Interviewer: What is the target?

Designer: A response regulator transcription factor from Anaerolinea, or possibly one domain of it.

Interviewer: Its sequence is: MTRILFLPDPHTLLWLEEGQPAEAILEALQRGEWIPPAPFHELPCADLRAMQIEDMVLITRAEPRAVVQPYLPNLSRRQMEVLKGLADGLTTRQIAHRLRISTRTVYLYVADLKRRFDAGTRAELVRRAMIVLSSLRR

The starting binder is a nanobody: QVQLQESGGGLVQPGGSLRLSCIASGRTDDINAMGWFRQVPGKERTFVSGIVINTDITYYVNSVKGRFTISRDRAKNTVYLQMNSLKPEDTAVYYCAAFVLLALKSYWGQGTQVTVSS

In silico complex, binder last:
Amino acid sequence: MTRILFLPDPHTLLWLEEGQPAEAILEALQRGEWIPPAPFHELPCADLRAMQIEDMVLITRAEPRAVVQPYLPNLSRRQMEVLKGLADGLTTRQIAHRLRISTRTVYLYVADLKRRFDAGTRAELVRRAMIVLSSLRR
Amino acid sequence: QVQLQESGGGLVQPGGSLRLSCIASGRTDDINAMGWFRQVPGKERTFVSGIVINTDITYYVNSVKGRFTISRDRAKNTVYLQMNSLKPEDTAVYYCAAFVLLALKSYWGQGTQVTVSS
């Protein structure tokens, strides 16, 4: 099953599942053969933008990153600062030094971020955050 | 991170009604959309209805339009599917789902059986 996130306008977020692989969905869009769900089934494929993200397909009418921004919950300033340090390859101690907080406090932020992004490891957290914040949010 | 619990399925005669409920718990603040899917044995799970949490805009597959109504109780993190004018082809296991964009995931309930039979 391929998961589709369909965002045809700023007020609509719909997720779908289709049995065909993501690449086939993208090809169907390019050929004008993908049929949006009701009530959007008259929306022409030429008006759609799509991108594949891992095993998911994002379909929108506008630039995908601009459309998803209203649906992303805000991360706090501290959460973003910790994530930036992780993405820069900094250790817990280096992040603590940069932010002038304790290593225990950094650990608690990392644990909370892992829960929020549903990530089991630090490496998985960084990867998922980069997908969400760099590929989708901008 | 998100747990979903469905209830309300059962056996009903054609033309009858059922009301499904789905309670969300855990990390519910990040849920972007909730909805219902259904599955007949040996077939793929298919979309039935959804609701966008921040706008309450609702969506339906054509085969249930006018018969099914999705709604939610914001205070209880609960989504409902009112199913009216039920037909034998509505017989399926109904799953509640929640989509969380930060996790790039859907979370699923255990399913509840709906059987429409004379």
């Amino acid at each position: 099953m391929t998961r589709i996130l369909f965002l045809p306008d700023p007020h609509t977020l719909l997720w779908l599942e289709e049995g065909q692989p993501a690449e086939a969905i993208l090809e169907a869009l390019q050929r004008g053969e993908w049929i949006p769900p009701a009530p959007f089934h008259e929306l022409p494929c030429a008006d759609l933008r799509a991108m594949q993200i891992e095993d998911m397909v994002l379909i929108t009418r506008a630039e995908p990153r601009a459309v998803v921004q209203p649906y992303l919950p805000n991360l706090s300033r501290r959460q973003m600062e910790v994530l930036k340090g992780l993405a820069d390859g900094l250790t817990t101690r280096q992040i603590a030094h940069r932010l002038r907080i304790s290593t225990r406090t950094v650990y608690l932020y990392v644990a909370d971020l892992k829960r929020r992004f549903d990530a089991g490891t630090r490496a998985e957290l960084v990867r998922r955050a980069m997908i969400v914040l760099s590929s989708l949010r901008r | 991170q998100v747990q979903l619990q469905e209830s309300g399925g059962g056996l009903v005669q054609p033309g009858g009604s059922l009301r499904l409920s789905c309670i969300a718990s855990g990390r519910t603040d990040d849920i972007n959309a909730m909805g219902w899917f259904r599955q007949v044995p040996g077939k793929e799970r298919t979309f039935v209805s959804g609701i966008v949490i921040n706008t309450d805009i609702t969506y339906y597959v054509n085969s249930v339009k006018g018969r099914f109504t999705i709604s939610r109780d914001r205070a209880k993190n609960t989504v409902y599917l009112q199913m009216n004018s039920l037909k034998p082809e509505d017989t399926a296991v109904y799953y509640c789902a929640a989509f969380v964009l930060l996790a790039l995931k859907s979370y699923w309930g255990q399913g509840t059986q709906v059987t429409v039979s004379s």

Where does it sit?

Designer: Across the target's strand residues L14 and W15, the loop before them, and helices carrying Y71, R116 and V132. Numbering runs sequentially along each chain, without an antibody scheme. Every structure and binding outcome here is computed, and none is measured.

Interviewer: I only have budget for mutants predicted to improve binding. Does L to V at position 101 qualify?

Designer: It doesn't; predicted binding drops sharply. In CDR3, L101 rests against the target's Y71 and L72, while the mutant has no reliable pose. Valine is shorter and probably cannot reach across that hydrophobic patch.

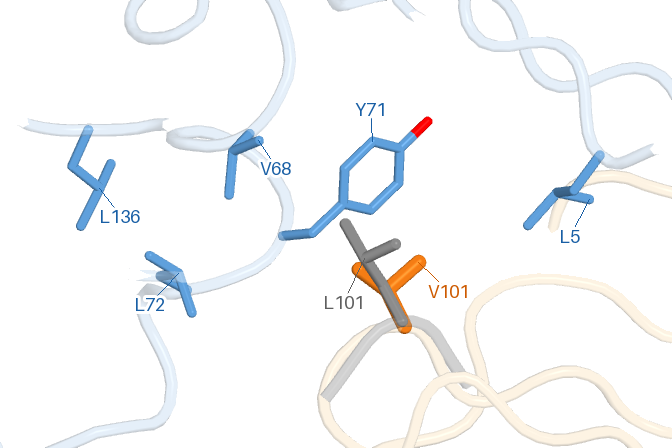
L to V at position 101 near the target's Y71 and L72, with the old side chain gray, the new one orange and target residues blue. Here and below, any dashes link polar atoms that lie close in one sampled model; a bond that most other predictions lack is treated as absent in the text.

Interviewer: Does D to Y at position 30 improve recognition?

Designer: No, predicted recognition is much worse. D30 in CDR1 forms a salt bridge with the target's R116, and the mutant cannot be placed with confidence. The cause could be the lost charge or the added bulk.

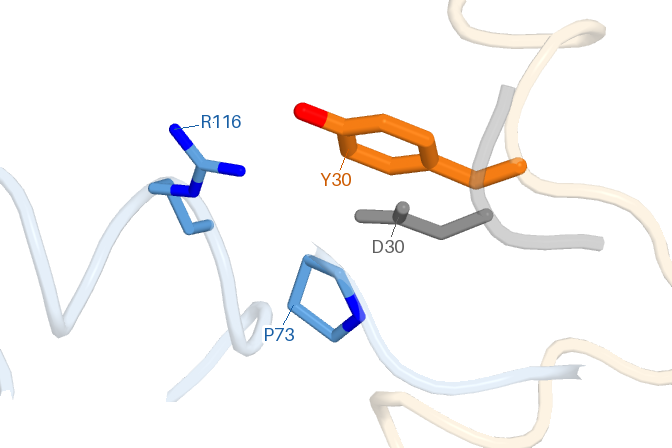
D to Y at position 30, near the target's P73 and R116.

Interviewer: Would M to W at position 34, T to Y at 55 and K to F at 105 change binding?

Designer: Yes, it is predicted to be far weaker. The binder's M34 grazes the target's W15, T55 lies against target H11, and K105 pairs with target D118. With three large aromatics there, no dependable pose emerges. Crowding or the lost salt bridge may contribute, but neither is isolated.

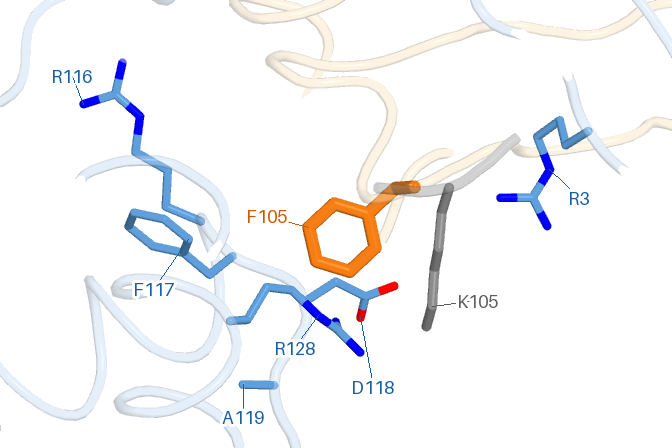
K to F at position 105 near the target's D118 and R128, with the mutant laid onto the earlier pose.

Interviewer: Does A to T at position 33 earn a place in my budget?

Designer: It does; predicted binding rises greatly. A33 in CDR1 touches the target's W15. Threonine keeps that contact and adds a hydrogen bond to the backbone of target L13, which plausibly outweighs the packing lost between binder Y107 and target D118. This mutant becomes the baseline.

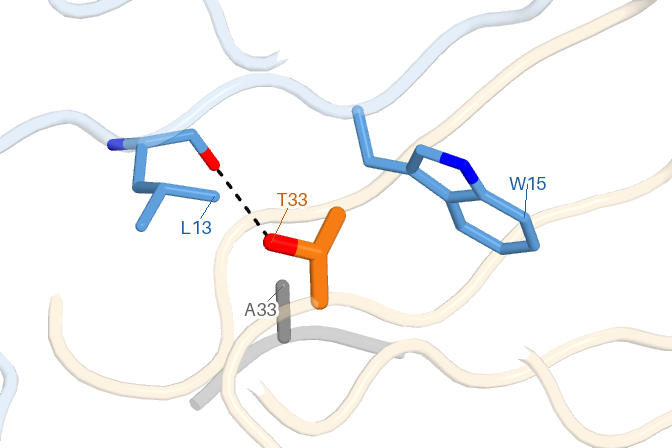
A to T at position 33, beside the target's L13 and W15.

Interviewer: Is recognition better with Y to I at position 59, F to Y at 99 and S to D at 106?

Designer: No, it is predicted to be far worse, and the pose is uncertain. All three original residues contact the target's W15. Y59 in CDR2 also hydrogen-bonds to its backbone and lies against target L14 and P37. Isoleucine has neither the ring nor the hydroxyl, so it is a suspect, though the mutations come together.

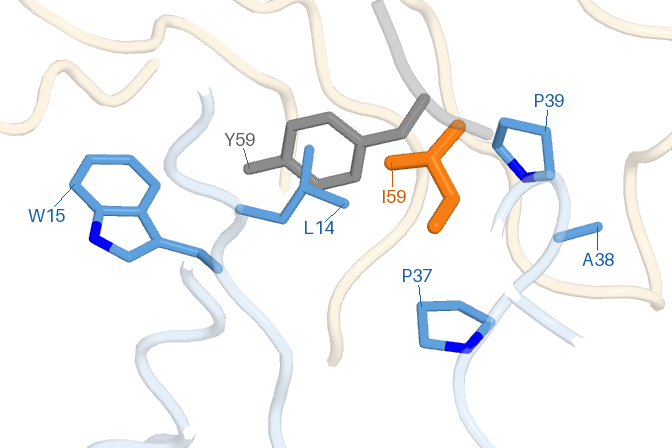
Y to I at position 59, near the target's L14, W15 and P37.

Interviewer: Would D to N at position 30, I to D at 57 and L to R at 104 bind any differently?

Designer: Yes, much more weakly by prediction, with no trustworthy pose. In the baseline, D30 pairs with the target's R116, I57 touches target T12 and F40, and L104 nestles against target M56, I131 and V132. Putting charges into two largely nonpolar contacts is probably costly, and the salt bridge goes too.

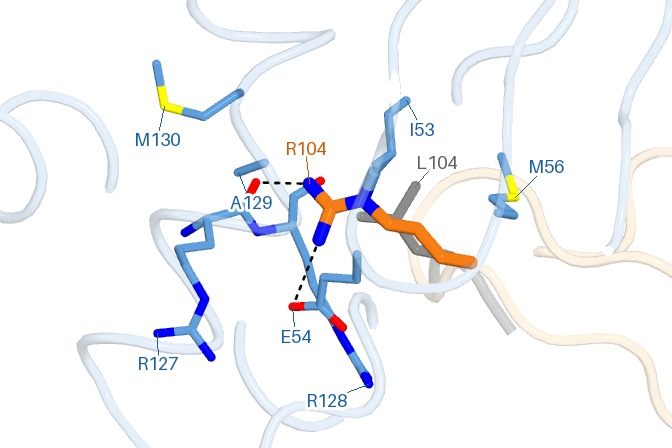
L to R at position 104, near the target's M56 and R128.

Interviewer: Do R to W at position 27, V to S at 52 and S to D at 106 qualify?

Designer: They do; predicted binding goes up. R27 in CDR1 sits by the target's R115 and R116, and tryptophan keeps that packing without the like charge. D106 still touches target W15 and gains a salt bridge to target R3, despite the nearby acidic E17. Position 52 makes only glancing contact either way. Elsewhere, binder N54 gains a backbone partner in target H11, while binder N32 loses its hydrogen bond to target Y71. Better charge matching may explain the gain, and all three mutations join the baseline.

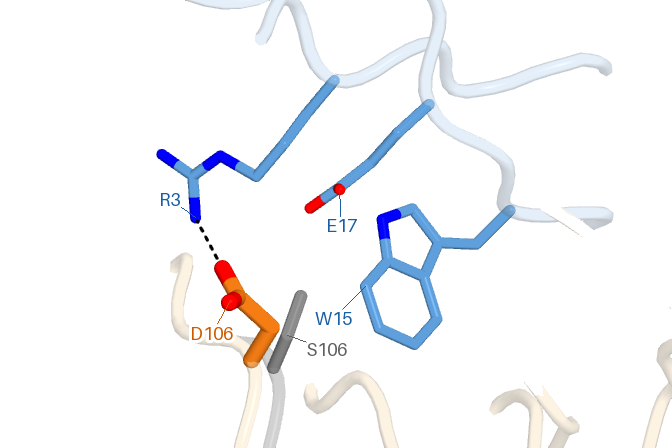
S to D at position 106, with the target's R3, W15 and E17.

Interviewer: Do I to R at position 57, L to P at 101 and L to V at 102 improve recognition?

Designer: No, modelled recognition worsens greatly, and no pose is convincing. The binder's L101 now contacts target L13, Y71 and L136, while L102 contacts target P73, L75, R116 and F117. Shortening both likely strips away packing, proline may distort CDR3, and arginine brings a charge to the contact with target F40.

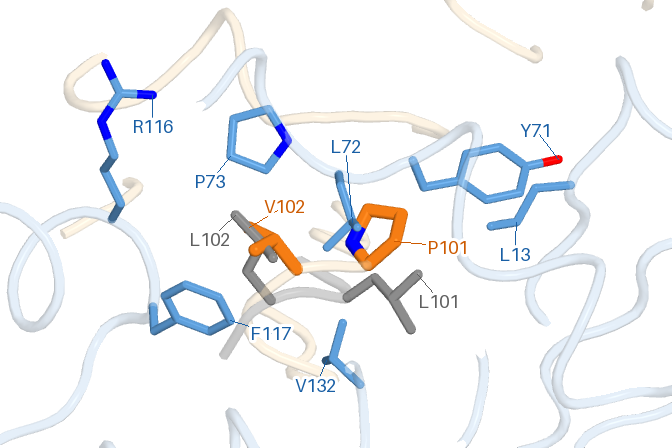
L to P at position 101 and L to V at 102, near the target's Y71, P73 and F117.

Interviewer: Would F to Y at position 99, L to F at 101 and L to M at 102 alter binding?

Designer: Yes, it is predicted to be stronger. F101 keeps the leucine's contacts and adds target L5, V68 and L72. Y99 retains target L5 and W15, trading L13 and M56 for R3, while M102 keeps only target P73. The binder also gains hydrogen bonds from T55 to target T12 and from K105 to the backbone of target D118. Its D30 salt bridge disappears, so that pairing seems dispensable here. Fuller packing at 101 is an appealing explanation, but credit belongs to the trio, which becomes the baseline.

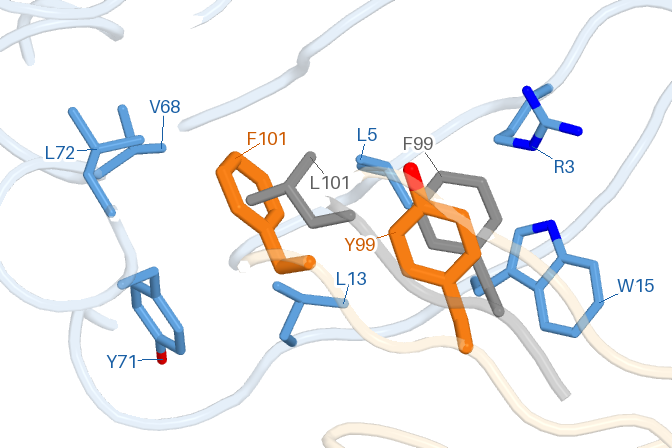
L to F at position 101 and F to Y at 99, among the target's L5, W15, V68 and Y71.

Interviewer: Is S to P at position 52 worth my budget?

Designer: It isn't; predicted binding falls steeply. S52 in CDR2 brushes the target from H11 to L14. Proline settles against L14, but binder T55 and I57 lose interactions with target T12, and binder N32 leaves target L13. The rigid ring probably disturbs how its neighbors meet that loop.

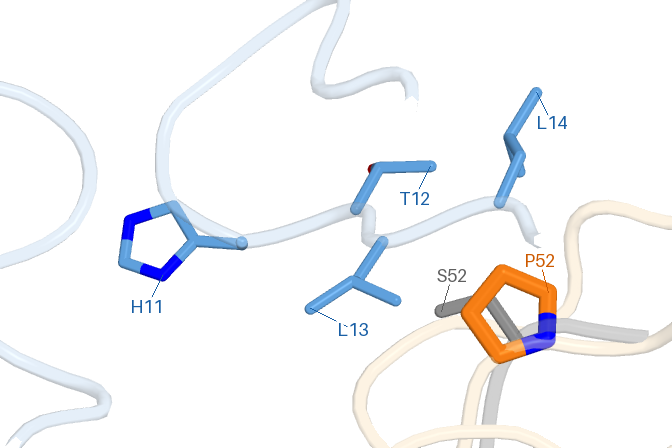
S to P at position 52, beside the target's H11, T12, L13 and L14.

Interviewer: Is recognition improved by N to D at position 32, Y to H at 59 and Y to F at 99?

Designer: No, the prediction is far worse, without a credible pose. The mutations put a charge where N32 touches the target's L13, shorten the side chain that bonds to target W15, and remove a hydroxyl near target R3. Earlier baselines accommodate F99, so I suspect the other two more.

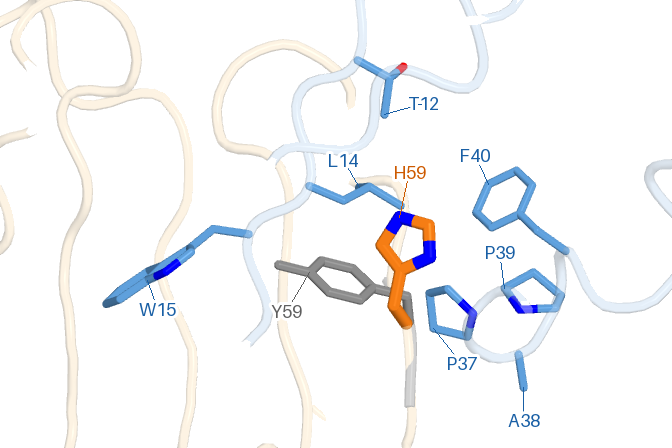
Y to H at position 59 near the target's L14, W15 and P37, with the mutant laid onto the earlier pose.

Interviewer: Would I to K at position 57 make a difference?

Designer: Yes, predicted binding is far weaker. Lysine forms a salt bridge with the target's D9 but gives up isoleucine's contacts with target T12 and F40. The nonpolar packing seems worth more, consistent with the mutants carrying aspartate or arginine here.

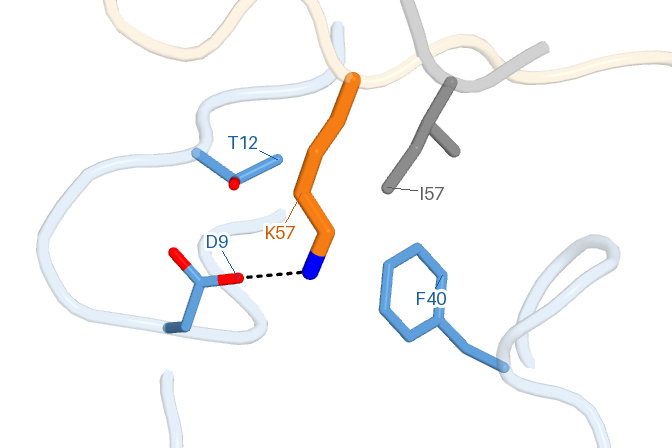
I to K at position 57, with the target's D9, T12 and F40.

Interviewer: Does N to G at position 32 qualify?

Designer: It doesn't; expected binding goes down a long way. N32 leans on the target's L13, whereas glycine makes no lasting contact. The pose shifts, binder Y59 loses its packing on target W15, and binder F101 leaves target L5 and V68. Asparagine may help seat the whole binder.

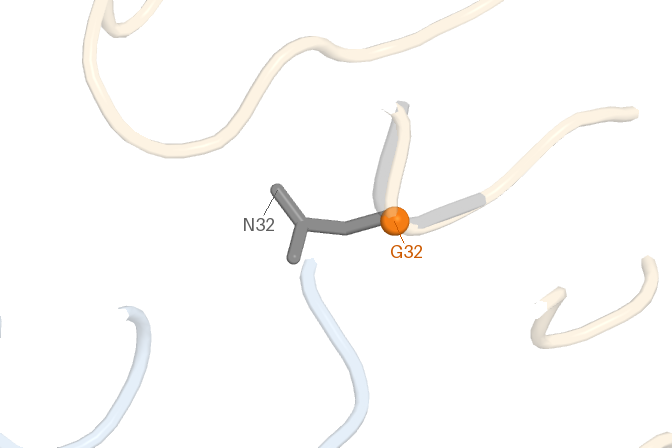
N to G at position 32, with the old binder laid onto the new pose and no target residue close enough to draw.

Interviewer: Do S to A at position 52, Y to E at 59 and L to H at 104 improve recognition?

Designer: No, computed recognition is much poorer, and the pose is unresolved. S52 has little contact to lose. Glutamate, however, replaces the ring against the target's L14, W15 and P37, and histidine adds polarity where L104 meets target I131 and V132. Either could be responsible.

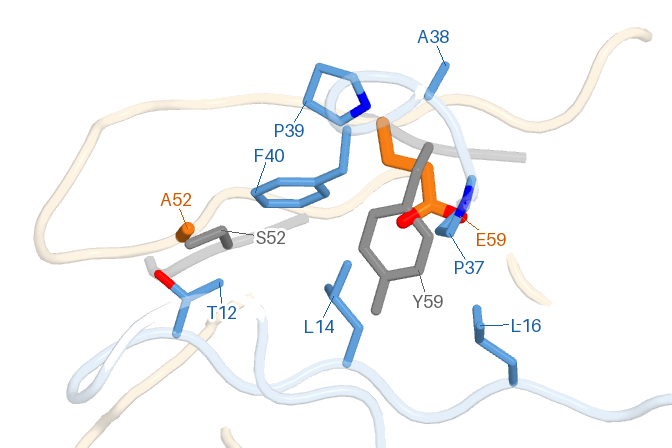
Y to E at position 59 and S to A at 52, near the target's T12, L14 and P37.

Interviewer: Would Y to F at position 59, A to V at 97 and M to W at 102 bind differently?

Designer: Yes, far more weakly in the prediction. F59 touches the target's L14 and L16, but loses P37 and the hydrogen bond to W15. V97 contacts target W15 as alanine does. W102 extends from target P73 to L72, R116 and F117, while binder F101 loses target L72 and L136. The missing hydroxyl or competition between the CDR3 rings could outweigh the added contacts.

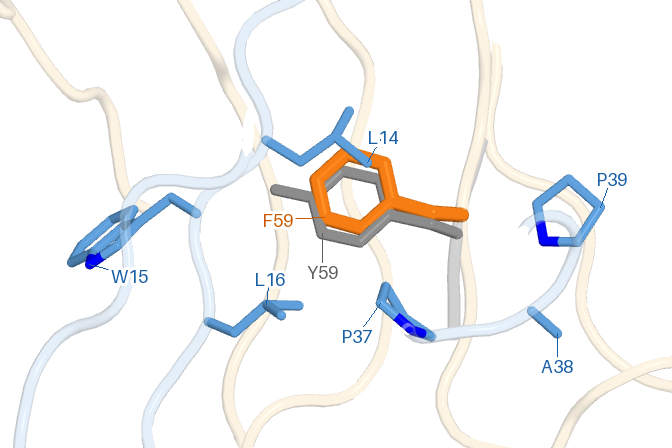
Y to F at position 59, near the target's L14, W15, L16 and P37.

Interviewer: Which design comes out best?

Designer: The baseline carrying W27, T33, S52, Y99, F101, M102 and D106. It has a confidently modelled interface and is predicted to bind far better than the start.

Its sequence is: QVQLQESGGGLVQPGGSLRLSCIASGWTDDINTMGWFRQVPGKERTFVSGISINTDITYYVNSVKGRFTISRDRAKNTVYLQMNSLKPEDTAVYYCAAYVFMALKDYWGQGTQVTVSS

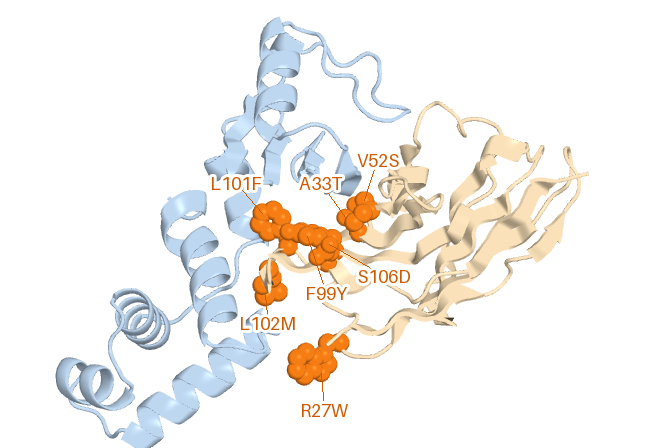
The final complex, with the target pale blue, the binder pale orange and side chains that differ from the start as orange spheres.

Interviewer: So what does this target want from a binder?

Designer: The predictions favor packing around the target's W15, with hydrogen bonds from binder T33 and Y59 to the backbone of target L13 and W15. They favor a large hydrophobic side chain at binder position 101, nonpolar ones at 57 and 104, and keeping N32. Charges seem best placed opposite partners, with binder D106 at target R3 and binder K105 at target D118, and a neutral residue at 27 facing target R115. The preferences at 27, 59 and 104 to 106 rest on combined mutations, so they are less certain.

The predictions argue against shrinking binder position 101, tyrosine at 30, glycine at 32, proline at 52, and trading nonpolar packing at 57 for a salt bridge.